A tyrosine stands out on a strand of the target, a HicA family addiction module toxin, in a site formed by strands, a helix and adjoining loops. The binder is a 125-residue nanobody (VHH). However reasonable they look, all structures and binding outcomes here are computational predictions, not measurements.

Target sequence: MPVSGKEFCRVLSQNGWYLARVSGSHHIYKHEDLNKIATIPIHGSRDLRYGTYKKLLKDTGLTEDDF

Starting nanobody: QVQLVESGGGSVQAGGSLRLSCAASGNTSSLIAMGWFRQGPGKEREGVASIVKELDIPYYTDSVKGRFTISQDNAKNTIYLQMNSLKPEDTAMYFCAGRRNGDTPPLRPEGYAYWGRGTQVTVSS

Folding the sequences together gives this model.
């Protein structure tokens, strides 16, 4: 089930990711220990589109159980 | 430029509480986060807590989780640190800091561009 970009960022912050920079509506997260970057679109409280949500899960290694 | 002014420090017995405030002025829209750092006698400055301004997302160092709460009032350009269950090892000069965009983890002092002068917190046993 997709969540909002804000909620995705909150869960990222609990899993070793931190906000590195903001570019427009995009928040760029980096992982403390892994050389990985994730870009999260922020559109108020709107849920992420399904495709974007699934791609972000794959790219970050988070699962639906983390939400 | 950004100016940061801390207040609320003082002396308290172990188990007590204090609330720190940090008012920001100047070009505060350039900040993506603000945070609290501390430095005890003979120790290096360490991160305590930080908050991402836009999304209100906090980060804490492990030793303060469950005891300290960072919060913000963006209308006043102010962050707070509620410190509960204080211990003698929390004794330190507490500094407010402001961060612009960058690639530094949230509790590393090297990522912060602006600093206040600090407010002393002393916890006696």

Numbering is sequential along each chain and follows no antibody scheme. Initially, the binder's CDR3 runs along the target strand that carries this tyrosine, Y18. CDR2 reaches the target's helix and H27, while CDR1 meets its L19. Swaps always refer to the binder, and each candidate is built on, and compared with, the best design so far.

## Candidate 1: R99S+G102K

The CDR3 pair R99S+G102K is disfavored by the calculation. R99 hydrogen-bonds to the backbone of target L19, whereas the short serine finds no lasting partner. K102 keeps glycine's backbone hydrogen bond with target A20. Lost reach at 99 may matter, but neither swap is tested alone. The starting design stays.

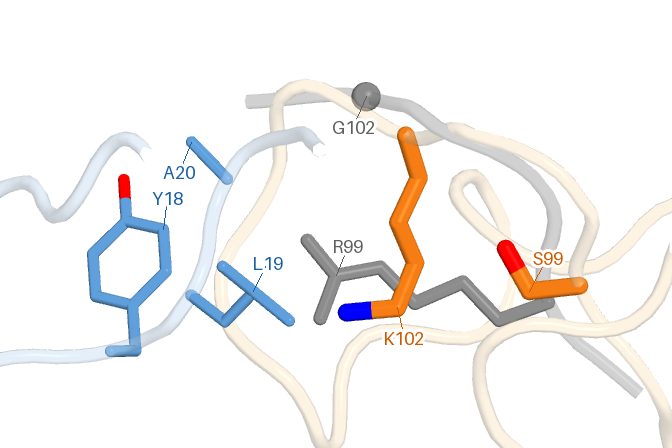
R99S+G102K near target Y18, L19 and A20, with old side chains gray, new ones orange and target residues blue. Only one of the repeated predictions is pictured each time, with dashes for its possible hydrogen bonds; the text goes by what most predictions agree on, which may be fewer bonds.

## Candidate 2: P106L

Predicted affinity increases with P106L in CDR3, which is carried forward. Proline rests against target Y18, yet leucine only grazes Y18 and L19. Binder I32 gains contact with target V22, while R99 loses its hydrogen bond and D103 its packing against target K30. These mixed changes do not clearly explain the gain.

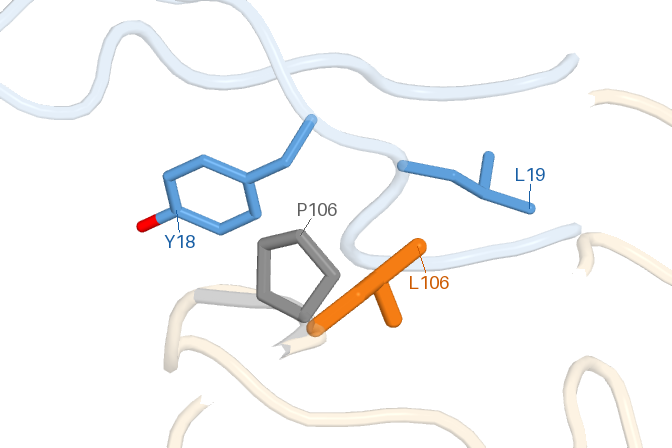
P106L beside target Y18 and L19.

## Candidate 3: L55A+G102D

L55A+G102D, in CDR2 and CDR3 respectively, is computed to be strongly unfavorable and is dropped. L55 nestles among target K6, C9, H27 and I42, but alanine only brushes K6. D102 preserves the backbone bond with target A20, and R99 regains its own. The emptied hydrophobic contact is the likelier cause, although aspartate could contribute.

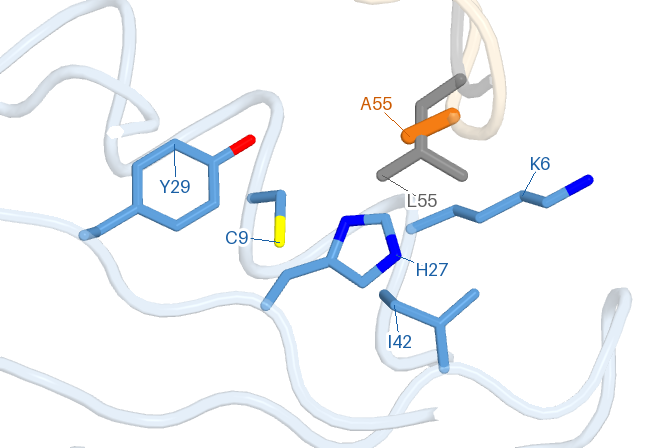
L55A among target K6, C9, H27, Y29 and I42.

## Candidate 4: P105I

With P105I in CDR3, predicted affinity decreases sharply, so proline stays. Both residues lie against target Y18, leaving the loss unexplained by contacts. Proline's ring may hold the loop in a shape that isoleucine supports poorly.

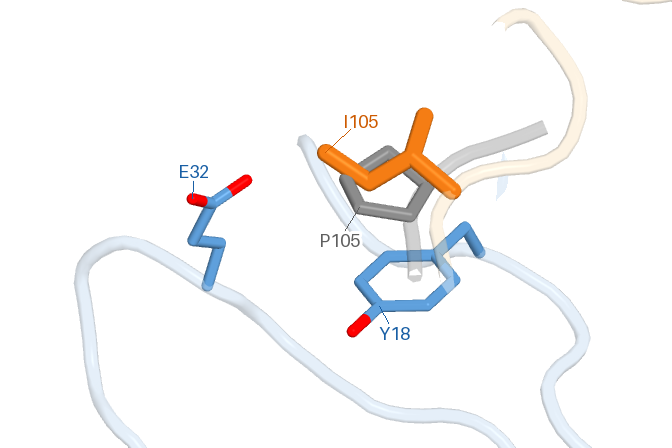
P105I near target Y18 and E32.

## Candidate 5: I57L+D103W

The calculation strongly disfavors I57L+D103W, and neither swap is kept. I57 in CDR2 sits against C9 and R10 of the target helix. D103 in CDR3 forms a salt bridge with target K30 and a backbone hydrogen bond to Y18. The variant has no reliable binding geometry. Tryptophan cannot supply the negative charge, but the altered branching at 57 may also matter.

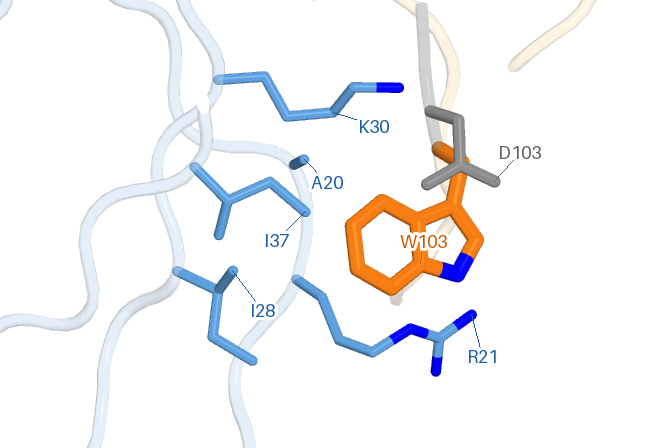
D103W near target A20, R21, I28, K30 and I37.

## Candidate 6: I32Q

I32Q in CDR1 brings a large decrease in predicted affinity and is discarded. Isoleucine covers the nonpolar target residues L19 and V22, while glutamine merely skims V22. A polar amide probably suits this patch poorly, and the return of R99's hydrogen bond does not compensate.

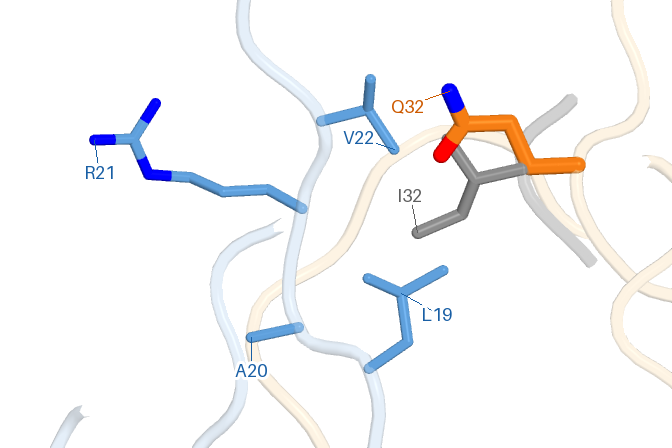
I32Q beside target L19, A20, R21 and V22.

## Candidate 7: I32L+R99L

I32L+R99L is computed to be highly unfavorable and is set aside. Beforehand, I32 contacts target L19 and V22, and R99 lightly touches L19 and A20. Afterwards, the binder cannot be placed with confidence. Leucine changes the shape at 32 and removes the charge at 99, and these effects cannot be separated.

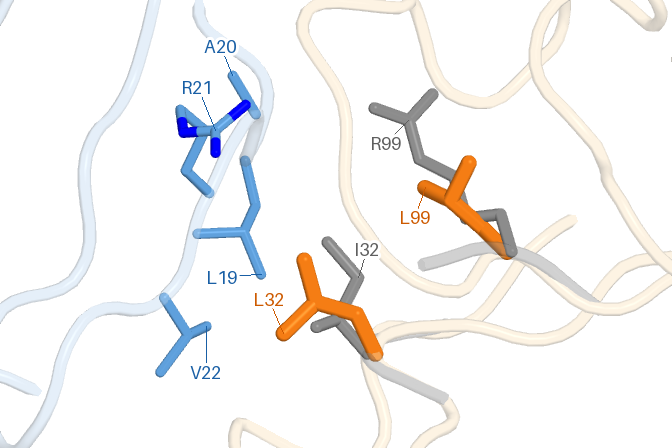
I32L+R99L overlaid on the earlier design's pose, near target L19, A20, R21 and V22.

## Candidate 8: P105F

Predicted affinity decreases with P105F, which is not adopted. Phenylalanine retains proline's contact with target Y18 and also reaches E32, but binder I57 loses touch with target R10. A larger contact surface apparently cannot replace proline's hold on the loop.

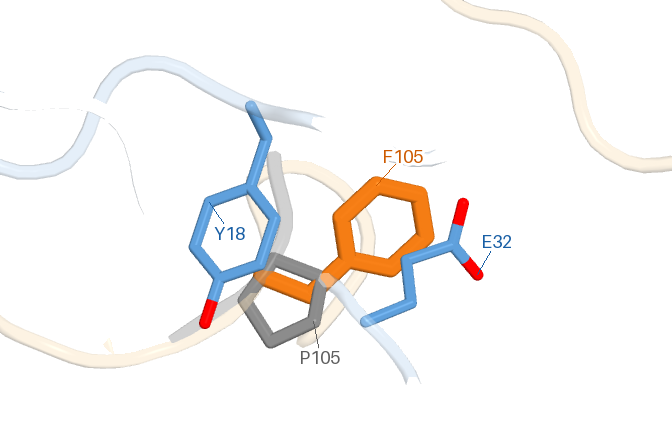
P105F near target Y18 and E32.

## Candidate 9: R100E+G102S

The calculation favors R100E+G102S in CDR3, and both swaps join P106L in the best design so far. Neither residue at 100 contacts the target persistently, and S102 keeps the backbone bond with target A20. R99 recovers its hydrogen bond to target L19, and D103 its packing against K30. The benefit may be indirect, through loop shape or charge, and cannot be assigned to either swap.

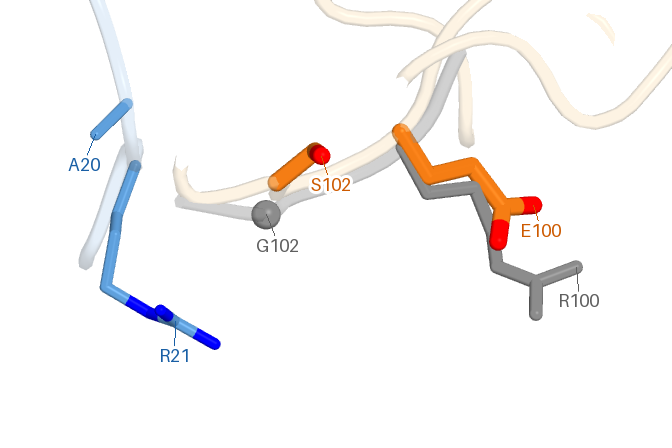
R100E+G102S near target A20 and R21.

## Candidate 10: L106R

L106R is computed to be favorable and is carried forward. Where leucine only grazes target Y18 and L19, arginine lies against S13 and Y18 and hydrogen-bonds to the backbones of S13 and W17. Its long chain and terminal donors seem well suited to reaching backbone carbonyls. Binder Y59 gives up its contacts with S13 and W17, so arginine effectively takes over that role.

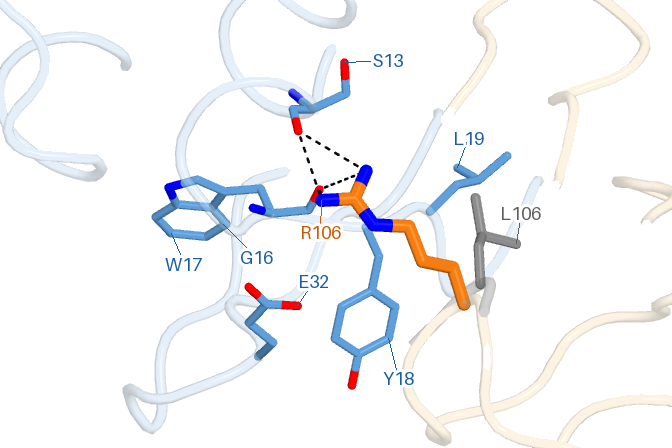
L106R among target S13, G16, W17, Y18, L19 and E32.

## Candidate 11: R106P

The reversion R106P is disfavored by the calculation, so arginine remains. Proline keeps only the contact with target Y18. Binder Y59 returns to target S13, W17 and Y18, while binder E54 loses its packing against H27. The comparison suggests that arginine serves this corner better than proline and Y59 together.

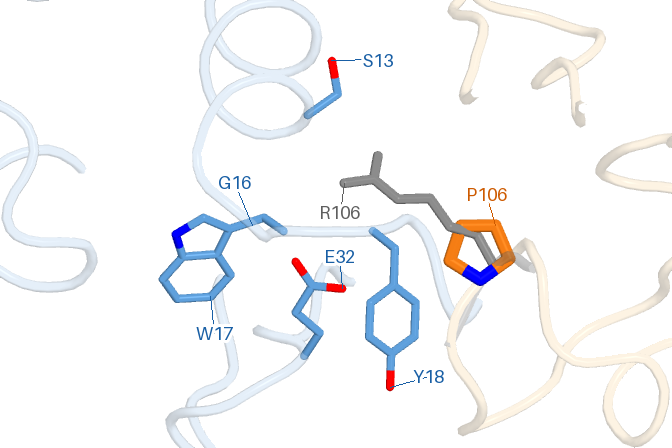
R106P near target S13, G16, W17, Y18 and E32.

## Candidate 12: S102Q

S102Q lowers predicted affinity, and serine is retained. The backbone bond with target A20 gives way to a faint contact. Binder R99 and N101 gain interactions, but I32 leaves target V22, D103 loses its bond to Y18, and R106 its packing against S13. The loop seems to shift. Size alone is an incomplete explanation, since lysine kept the A20 bond earlier.

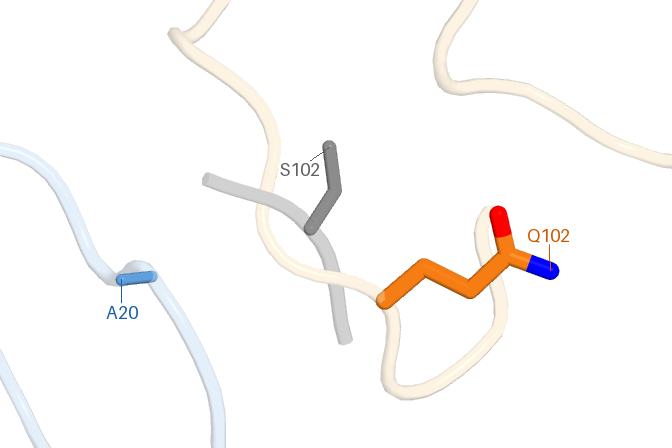
S102Q beside target A20.

## Candidate 13: I32W

For I32W, the calculation gives a strongly unfavorable result, and isoleucine stays. Its contact with target L19 and V22 is replaced by an uncertain binding arrangement. Tryptophan is hydrophobic too, but probably has the wrong size and shape for this patch.

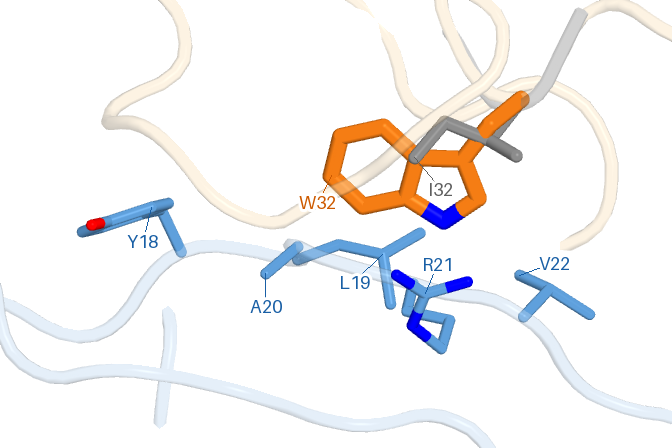
I32W overlaid on the earlier design's pose, near target Y18, L19, A20, R21 and V22.

## Candidate 14: R99V

Predicted affinity decreases steeply with R99V, which is dropped. Valine cannot reproduce arginine's side-chain hydrogen bonding, and no dependable complex emerges. Because candidate 2 improved without R99's bond to target L19, arginine may also help shape CDR3.

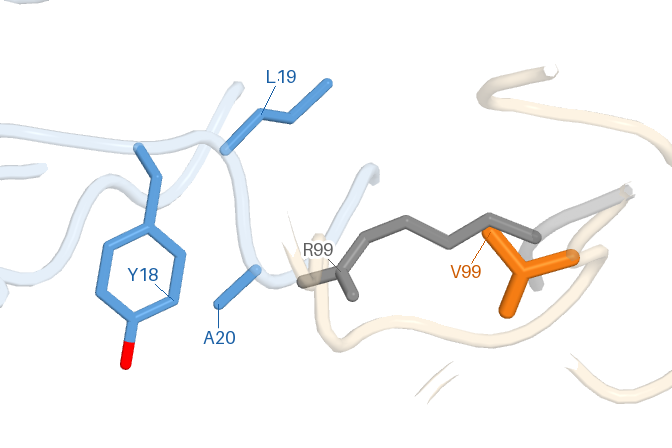
R99V overlaid on the earlier design's pose, near target Y18, L19 and A20.

## Candidate 15: T104P

T104P in CDR3 is heavily disfavored by the calculation and is not kept. Threonine makes only marginal contact with target Y18, yet the variant has no well-defined placement. Proline removes a backbone NH and restricts rotation, which could distort the stretch between binder D103 and P105.

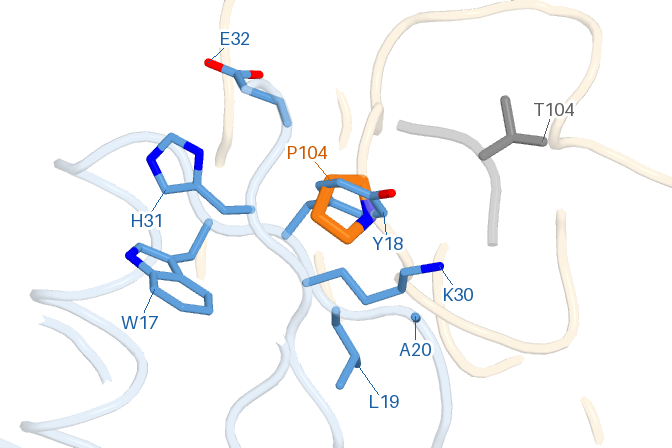
T104P overlaid on the earlier design's pose, near target W17, Y18, L19, A20, K30, H31 and E32.

## Candidate 16: P105I

P105I, now in the design carrying E100, S102 and R106, is computed to be strongly unfavorable and is again discarded. Proline rests on target Y18, whereas isoleucine this time leaves the binding geometry unresolved. The intervening swaps do not relax the preference for proline.

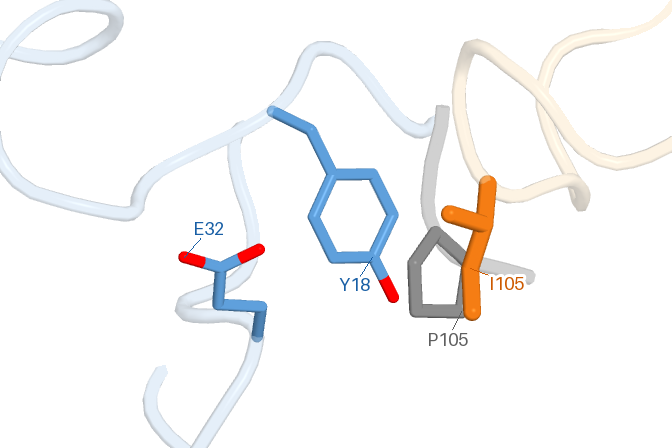
P105I beside target Y18 and E32.

## Candidate 17: L55W+D103T

A large decrease in predicted affinity follows L55W+D103T, so both original residues stay. The variant yields no trustworthy complex. Tryptophan may crowd leucine's place among target K6, C9, H27 and I42, and neutral threonine cannot form the salt bridge with K30. Either could be responsible.

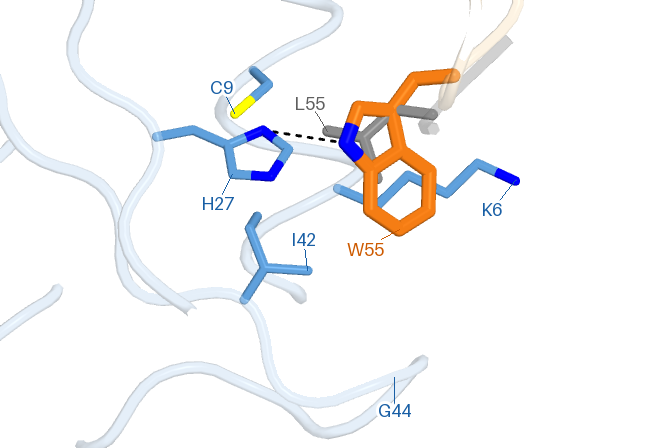
L55W among target K6, C9, H27, I42 and G44.

## Candidate 18: P105V

The calculation strongly disfavors P105V, and proline is retained. Its contact with target Y18 gives way to an uncertain placement of the binder. Valine is close to proline in size, which again points to backbone geometry as the likely requirement.

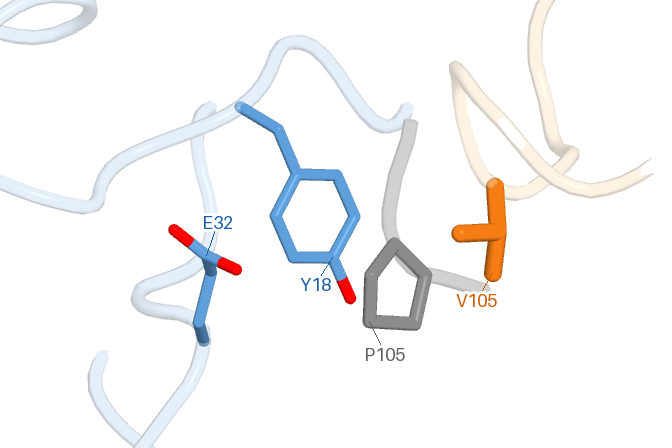
P105V near target Y18 and E32.

## Candidate 19: I32F+S102G

I32F+S102G is computed to be markedly unfavorable and is not adopted. I32 contacts target L19 and V22, and S102 pairs with the A20 backbone, but the variant cannot be positioned reliably. Glycine supported that pairing in earlier designs, so the aromatic ring is the stronger suspect, though it is not tested alone.

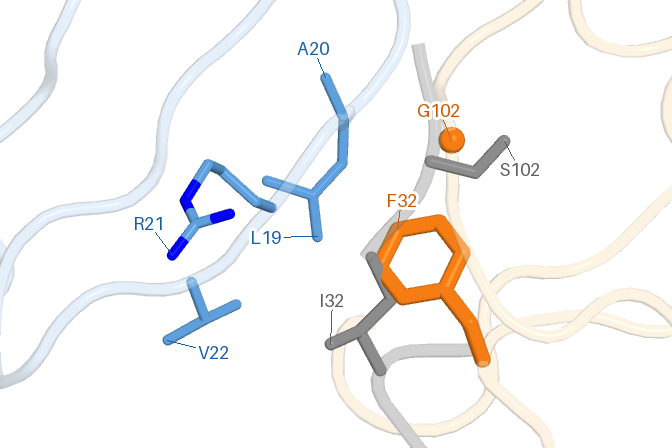
I32F+S102G overlaid on the earlier design's pose, near target L19, A20, R21 and V22.

## The final design

The best design overall is candidate 10, which differs from the start by R100E+G102S+P106R. Its predicted affinity is much higher, and its interface is modelled with confidence.

Final nanobody: QVQLVESGGGSVQAGGSLRLSCAASGNTSSLIAMGWFRQGPGKEREGVASIVKELDIPYYTDSVKGRFTISQDNAKNTIYLQMNSLKPEDTAMYFCAGRENSDTPRLRPEGYAYWGRGTQVTVSS

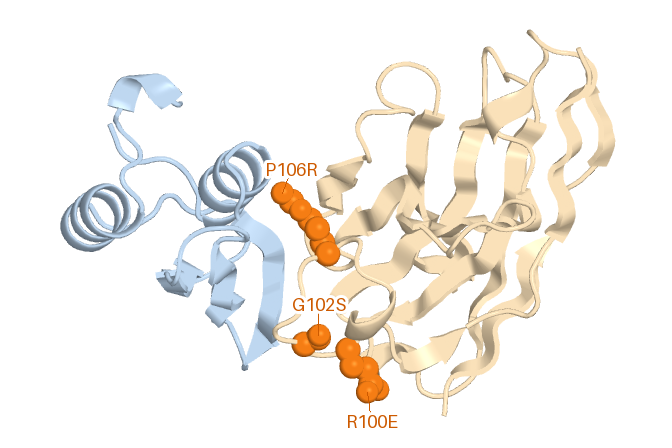
The whole final complex, with the target pale blue, the binder pale orange and side chains that differ from the start as orange spheres.

## What the target wants

The predictions favor a CDR3 that follows the target strand from W17 to V22 and hydrogen-bonds to it through R99, N101, S102, D103 and R106. Arginine is preferred at 99 and at 106, where it also lies against target S13 and Y18. Proline suits 105, against Y18, and serine suits 102, with its gain over glycine seen only alongside R100E.

Moderately sized aliphatic side chains carry the nonpolar contacts: I32 on target L19 and V22, V52 on L19, L55 among K6, C9, H27 and I42, and I57 on C9 and R10. The binder's acidic D103 and E54 meet target K30 and H27. Evidence for 55, 57 and 103 comes only from paired swaps, and 52, 54 and 101 are untested.

The calculations argue against polar or bulky residues at 32, valine at 99, glutamine at 102, proline at 104 and the replacements tried at 105. Shrinking or enlarging L55 and removing the charge at 103 also appear best avoided.